Designing a minibinder for a Brassicaceae ribonuclease H-like protein

How can a small helical protein cover a patch of nonpolar side chains while accommodating the charged and polar groups beside it? That is the problem posed by this target, a polynucleotidyl transferase of the ribonuclease H-like superfamily from Brassicaceae. At the site, one helix presents leucine, valine, isoleucine and alanine alongside lysine, asparagine and glutamate, with loops and a short strand nearby.

Target sequence, possibly a single domain of the protein: MSTSTVETGYGGRIRVTVARNDRDITSEVRTFLCNKENANKIIGLDTERSVVGGDSEYPPESKLVILELSDGQNCLIIPLPYVQGNKLPVSLTNFLNLPDFTFTGVGINKALKMLKSECGLTCKNAVDIGPSSPIYEDWDNDSLTEDQINLAAANAYLAFKVGNLIREAMY

Starting minibinder, 77 residues long: PNPLQILTNFLLSPDLQAGKRDVMAAMKEMSRAEQEQMERNIEKILRQARKQQDEPRDREIVPVLEELLAEVRRYLA

Computed backbone of the complex, before any changes:
């Protein structure tokens, strides 16, 4: 389990965990569930995409390389494709479908389509707070840099912060 | 885009004063009912932002939201 503290650039400091196995993912999901500072039960959700593959015969395609989640104090980063087992743990799937949490994100509707297609993940209560996210080149999920991790954490935190600010206006 | 989307674009903007001008321009193209909903949404967001003023971004946002709310109210008066 790799844990660090990141200054998000949006005014928050968060504890970031890069999780590559079921135990670490489940542990961080429990942290999200128990966070009393997240009174509104908002989770920022974002993904990072990279152009991979392609040659003179086949066009390159974008694929998910990170799923990131934040509750304002913590960030869970999951490199994709997931290397332990063939499927992400049920603890994550159940969390994403809890009725009392709301998942907010920039371009979250597109991210969730890709998460379903590539990972089999669904999310019940999502609110899209803006269009489009950048697509990167040459990201390798096995060797994410500190800058890439910090960027992903900041994006998840921003998604949380905006979702939390607009909560009363969502409904 | 709907009234809430316009406000989330403002909240995501790196230049809050430019974002405020964009909100006002967009609001003027809305129906009166949508404009009144925009005012109520700004009030709700401002209330939440004031609760969170121990964060630097929220301290930056609050005065701009106050200016925006005043402009919207003046327009609707």
């Amino acid at each position: 389990m790799s844990t660090s503290t990141v200054e998000t650039g949006y005014g928050g400091r968060i504890r970031v965990t890069v999780a590559r196995n079921d135990r670490d993912i489940t542990s961080e999901v429990r942290t999200f569930l128990c966070n009393k500072e997240n009174a509104n039960k908002i989770i920022g959700l974002d993904t990072e995409r990279s152009v991979v593959g392609g040659d003179s015969e086949y066009p390159p395609e974008s694929k998910l390389v990170i799923l990131e989640l934040s509750d304002g104090q913590n960030c869970l980063i999951i490199p994709l494709p997931y290397v332990q087992g063939n499927k992400l743990p049920v603890s994550l799937t159940n969390f994403l479908n809890l009725p009392d949490f709301t998942f907010t994100g920039v371009g979250i509707n597109k991210a969730l389509k890709m998460l379903k297609s590539e990972c089999g993940l669904t999310c019940k209560n999502a609110v899209d707070i803006g269009p489009s996210s950048p697509i990167y080149e040459d990201w390798d999920n096995d060797s994410l840099t500190e800058d890439q991790i910090n960027l992903a954490a900041a994006n998840a935190y921003l998604a949380f912060k905006v979702g939390n600010l607009i909560r009363e206006a969502m409904y | 885009p709907n009234p809430l989307q316009i406000l989330t674009n403002f909240l995501l903007s790196p230049d809050l004063q430019a974002g405020k001008r964009d909100v006002m321009a967009a609001m003027k193209e809305m129906s009166r009912a949508e404009q009144e909903q925009m005012e109520r949404n700004i009030e709700k967001i401002l209330r939440q932002a004031r609760k969170q003023q121990d964060e630097p971004r929220d301290r930056e946002i609050v005065p701009v939201l106050e200016e925006l709310l005043a402009e919207v109210r003046r327009y609707l008066a």

All structures here are predicted, and every change in binding is a computational model's assessment of them, with nothing measured.

The starting binder lays helices 1 and 3 against the nonpolar patch, while the beginning of helix 4 reaches target Y10, G11 and K161. Each trial makes one mutation in the template, meaning the best design so far, and is judged against that template.

1. What does L11->M do to the interface? Binder L11, in helix 1, rests against target V162 and L165. Result: The mutation is predicted to impair binding severely. The model can no longer place the binder with confidence, so the methionine's contacts are unknown. Both side chains are nonpolar and similar in size, which suggests that the branched shape of leucine fills this spot better than a flexible, unbranched chain. The template keeps L11.

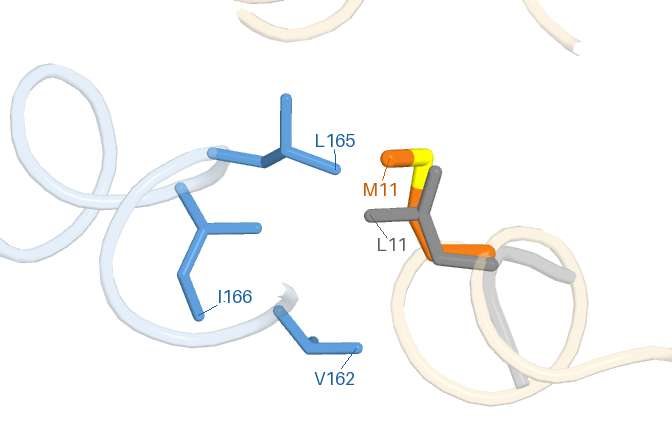
L11->M laid onto the earlier design's pose, with the old side chain in gray, the new one in orange and target V162, L165 and I166 in blue. These views use one predicted model apiece and draw its polar contacts as dashes; only those that persist from model to model count as bonds in the text.

2. How does R47->M fare? Binder R47 lies in helix 3 and has no consistent contact with the target. Result: The variant is inferior by the score. M47 finds no lasting partner either, but contacts shift elsewhere. Binder K44 gains a hydrogen bond to the backbone of target E168, and binder E55 meets target Y10, while binder T8, L11 and L12 lose touch with target I166, V162 and V106, respectively. The looser seating of helix 1 may outweigh the gains. R47 stays.

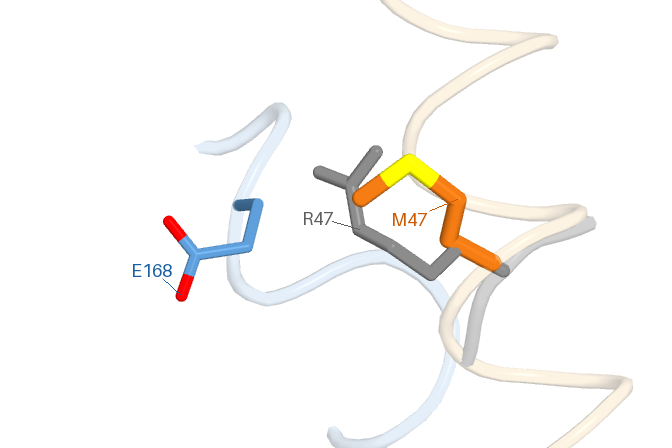
R47->M, shown with target E168.

3. What follows from T8->F? Binder T8, in helix 1, forms a hydrogen bond to the backbone of target I129 and lies against target I129, V162 and I166. Result: This mutation is predicted to be very harmful. No reliable bound arrangement emerges. Phenylalanine removes the hydroxyl group and adds a large, rigid ring, and a likely explanation is that the ring is too bulky for the space between the target's loop and helix. The template is unchanged.

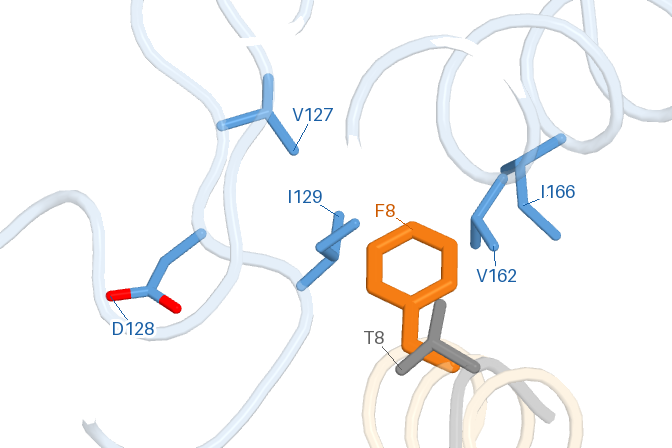
T8->F among target V127, D128, I129, V162 and I166.

4. What happens with T8->I? The starting point is again the binder threonine, with its hydrogen bond to the target I129 backbone and its contacts with target I129, V162 and I166. Result: Isoleucine is expected to enhance affinity greatly. I8 sits against target I129 and I166, without the hydrogen bond or the V162 contact, and binder R47 gains a salt bridge to target E168. Isoleucine branches at the beta carbon as threonine does, but is wholly nonpolar and smaller than phenylalanine. It probably suits these greasy neighbors without crowding them, which could more than repay the lost hydrogen bond. T8->I enters the template.

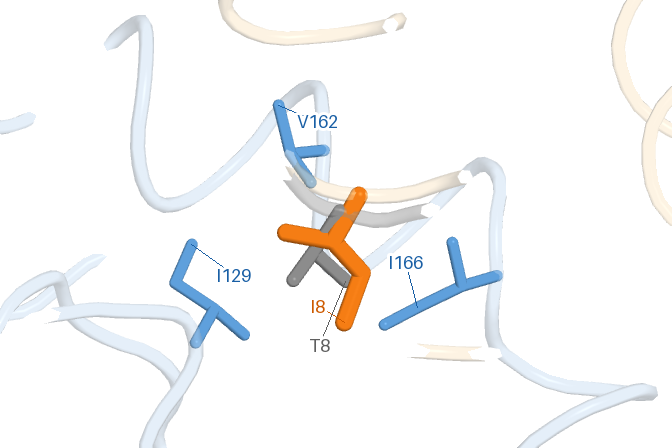
T8->I beside target I129, V162 and I166.

5. How does the design respond to Q48->L? Binder Q48, in helix 3, leans on target L165. Result: The variant is far inferior by the score, and its position on the target is too uncertain to assign contacts. Leucine might seem a natural partner for L165, but the polar target residues N164 and E168 are also close. Glutamine may suit this boundary because it offers a slim hydrocarbon stem with a neutral polar tip, whereas leucine is branched and nonpolar. Q48 is retained.

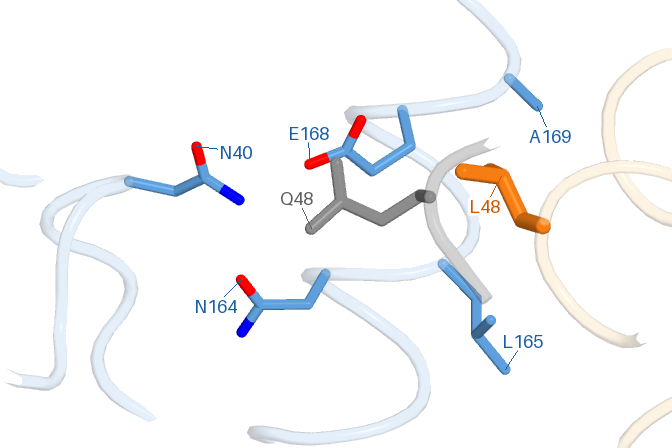
Q48->L, with target N40, N164, L165, E168 and A169.

6. What is the effect of Q48->K? Here the binder glutamine that touches target L165 gives way to a longer, positively charged side chain. Result: Lysine is expected to reduce affinity sharply. K48 contacts target N164 and L165, but binder L4 separates from target I166, binder L11 separates from target L165, and binder Q52 loses its hydrogen bond to target N164. Fitting the lysine in seems to unsettle neighboring interactions, so an unbranched chain with a polar end is apparently not enough. The template keeps glutamine.

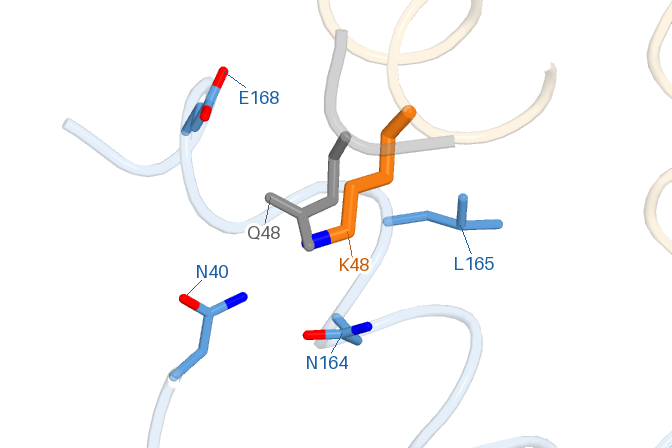
Q48->K near target N40, N164, L165 and E168.

7. What comes of A49->W? Binder A49, in helix 3, only grazes target L165. Result: Tryptophan is predicted to be strongly harmful. The model finds no trustworthy placement for this variant. A light contact need not mean that there is room to fill, and the large indole ring may collide with the target helix or with the binder's own helices. A49 remains.

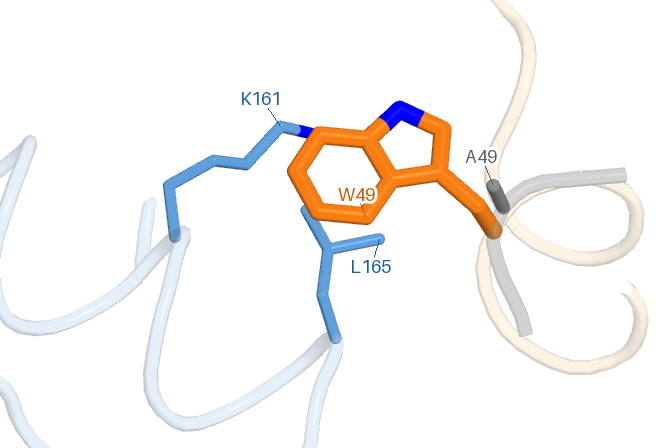
A49->W laid onto the earlier design's pose, with target K161 and L165.

8. Does N41->V change the picture? Binder N41, in helix 3, sits against target A169. Result: The mutation is predicted to impair binding greatly. V41 makes only a glancing contact with A169, while binder E55 picks up a contact with target G11. Valine is shorter than asparagine and branches next to the backbone, so it may reach this edge of the site poorly, although that small difference in contact does not fully explain so large a loss. N41 stays.

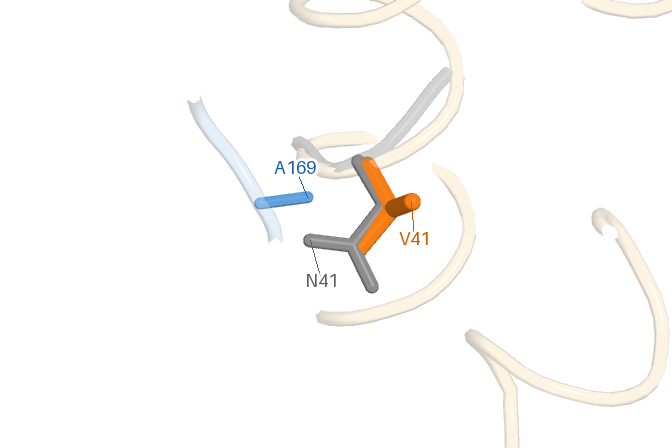
N41->V and target A169.

9. Where does Q48->M leave the design? The template's glutamine, in contact with target L165, is exchanged for an unbranched, uncharged side chain. Result: Methionine is inferior by the score, though the drop is smaller than with leucine or lysine. M48 touches target L165 and also E168, so an added contact is no guarantee of a gain. Methionine may imitate the shape and neutrality of glutamine while lacking the amide that suits these partly polar surroundings. Q48 is kept.

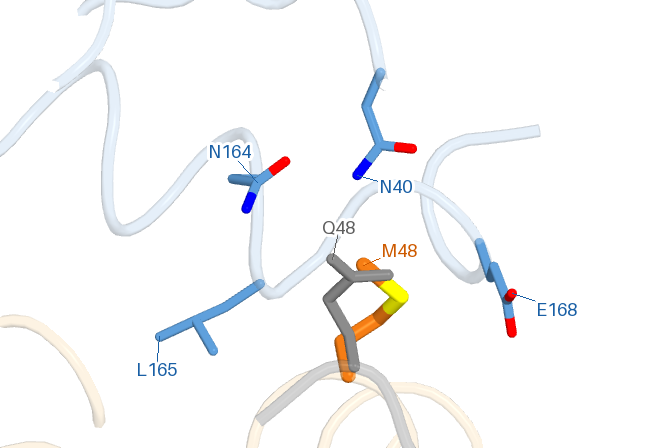
Q48->M alongside target N40, N164, L165 and E168.

10. What does L4->A do? Binder L4, near the start of helix 1, covers target I166 and A169. Result: The mutation is expected to reduce affinity by a wide margin. No dependable model of the complex is obtained. The single methyl group of alanine probably cannot span the distance that leucine does, leaving this end of the nonpolar patch poorly covered. The template retains L4.

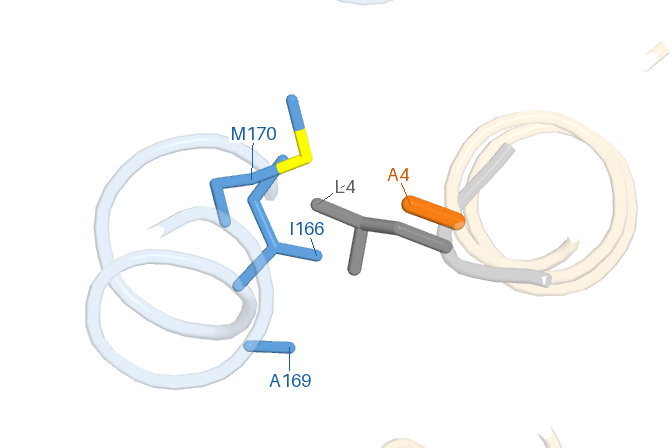
L4->A, with target I166, A169 and M170.

11. How does K44->R compare with the template? Binder K44, in helix 3, lies along target E168 and A169. Result: Arginine is predicted to be harmful. R44 keeps the positive charge and touches the same target residues, so the contacts do not explain the decline. Its broad guanidinium group may simply fit less comfortably than the slender end of lysine. K44 remains.

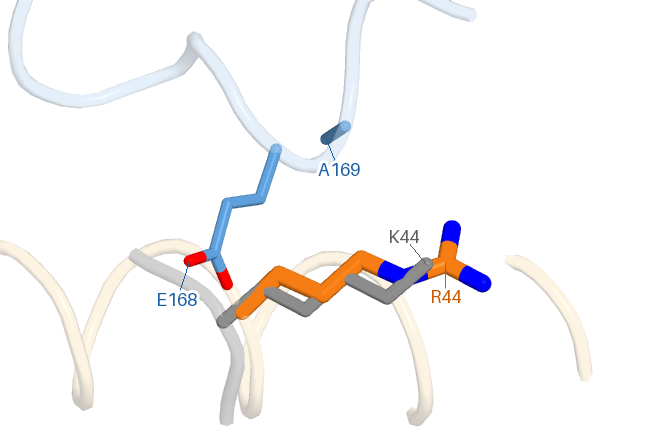
K44->R next to target E168 and A169.

12. What happens with I45->L? Binder I45, in helix 3, nestles against target L165 and I166. Result: The exchange is predicted to impair binding severely, and the binder's placement becomes uncertain. These side chains are isomers, so the likely cause is shape. Moving the branch one carbon farther from the backbone may spoil a close fit against the target or within the binder. I45 is kept.

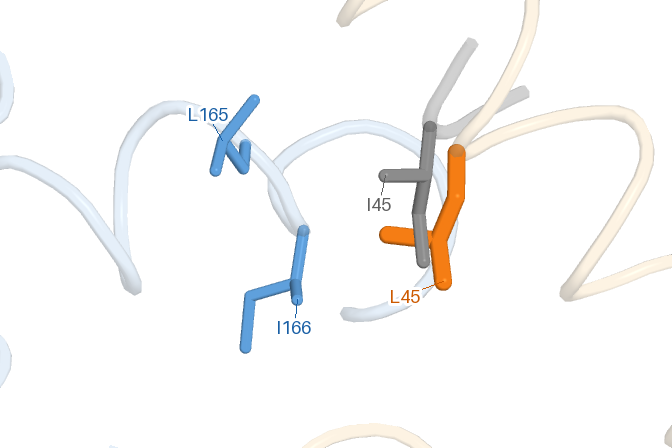
I45->L beside target L165 and I166.

13. What is the effect of N9->D? Binder N9 is in helix 1 and makes no persistent contact with the target. Result: Aspartate is expected to reduce affinity. D9 has no regular target partner either, so direct contacts offer no explanation. The added negative charge might alter the helix or its longer-range electrostatics, but this is conjecture. The template is unchanged.

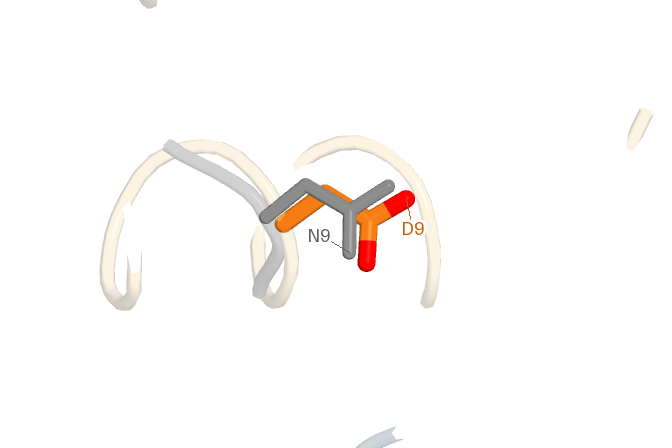
N9->D, with no target residue close enough to be drawn.

14. How does M24->Y fare? Binder M24, in helix 2, has no sustained contact with the target. Result: Tyrosine is predicted to be helpful. Y24 also stays off the interface, but binder E55 gains a hydrogen bond to the backbone of target G12. The ring may adjust how the binder's helices sit together and so position the loop carrying E55, though that link is only an inference. M24->Y joins T8->I in the template.

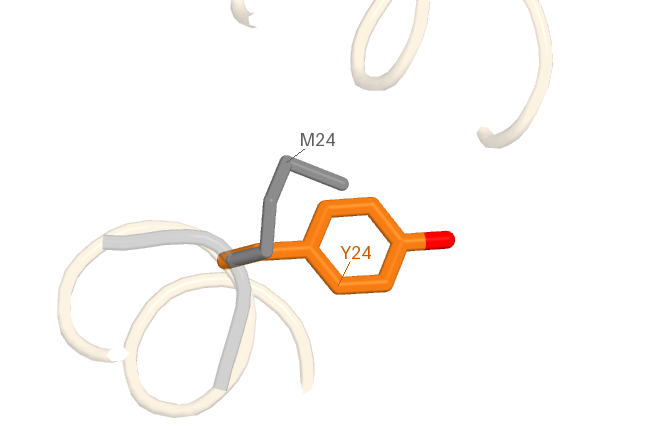
M24->Y, with no target residue near enough to show.

15. What follows from Y75->I? Binder Y75 lies toward the end of helix 4, with no consistent target partner. Result: The variant is superior by the score. I75 likewise forms no lasting contact with the target, so the interface does not account for the gain. Better packing within the binder is one possibility. Y75->I is carried into the template.

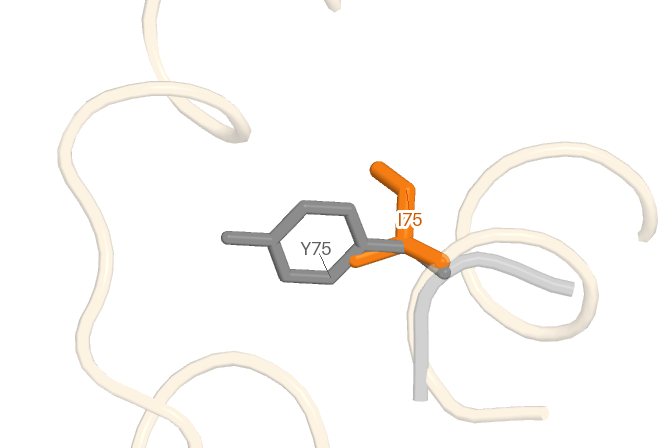
Y75->I, with no target residue within drawing range.

The best design overall combines T8->I, M24->Y and Y75->I. Together they are predicted to improve binding greatly over the start, and the interface is modelled with confidence.

Final sequence: PNPLQILINFLLSPDLQAGKRDVYAAMKEMSRAEQEQMERNIEKILRQARKQQDEPRDREIVPVLEELLAEVRRILA

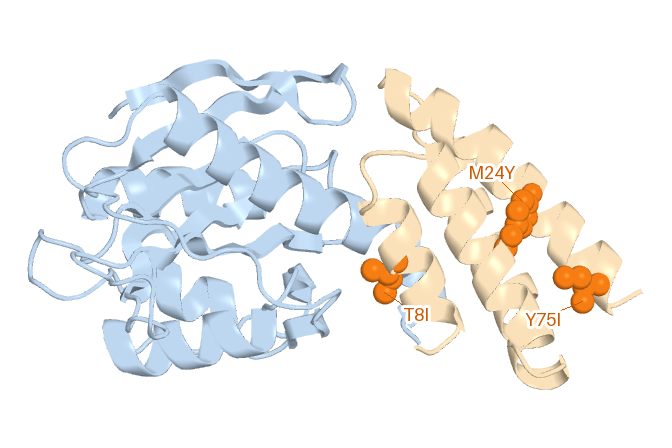
The whole final complex, with the target in pale blue, the binder in pale orange and the side chains from T8->I, M24->Y and Y75->I as orange spheres.

What does this target want from a binder? The predictions favor a closely fitted core of branched aliphatic side chains. In the final model, binder I8 meets target I129 and I166, binder L11 meets target V162 and L165, and binder L4 and I45 cover target A169 and I166, respectively. Binder L12, which is not varied, extends this core to target V106, L158 and V162. Among the residues tried, leucine is preferred at binder positions 4 and 11, and isoleucine at 8 and 45.

Around that core, the predictions favor keeping binder N41, lysine at 44 beside target E168 and A169, arginine at 47 where it can pair with E168, neutral glutamine at 48 over target L165, and a small alanine at 49. Further contacts appear in the final model but are untested by mutation. Binder Q5 and Q52 form hydrogen bonds to the target I129 backbone and to target N164, respectively, and binder E55 and D58 form salt bridges with target K161. Binder E55, P56, R57 and I61 also engage the target segment from Y10 to G12.

The predictions argue against large aromatic rings at binder positions 8 and 49, a shortened side chain at 4, valine at 41, a nonpolar or positive residue at 48 and aspartate at 9. They also disfavor the seemingly mild exchanges L11->M, K44->R and I45->L. What they favor is precise nonpolar shape at the center and a polar rim, supported away from the interface by tyrosine at binder position 24 and isoleucine at 75.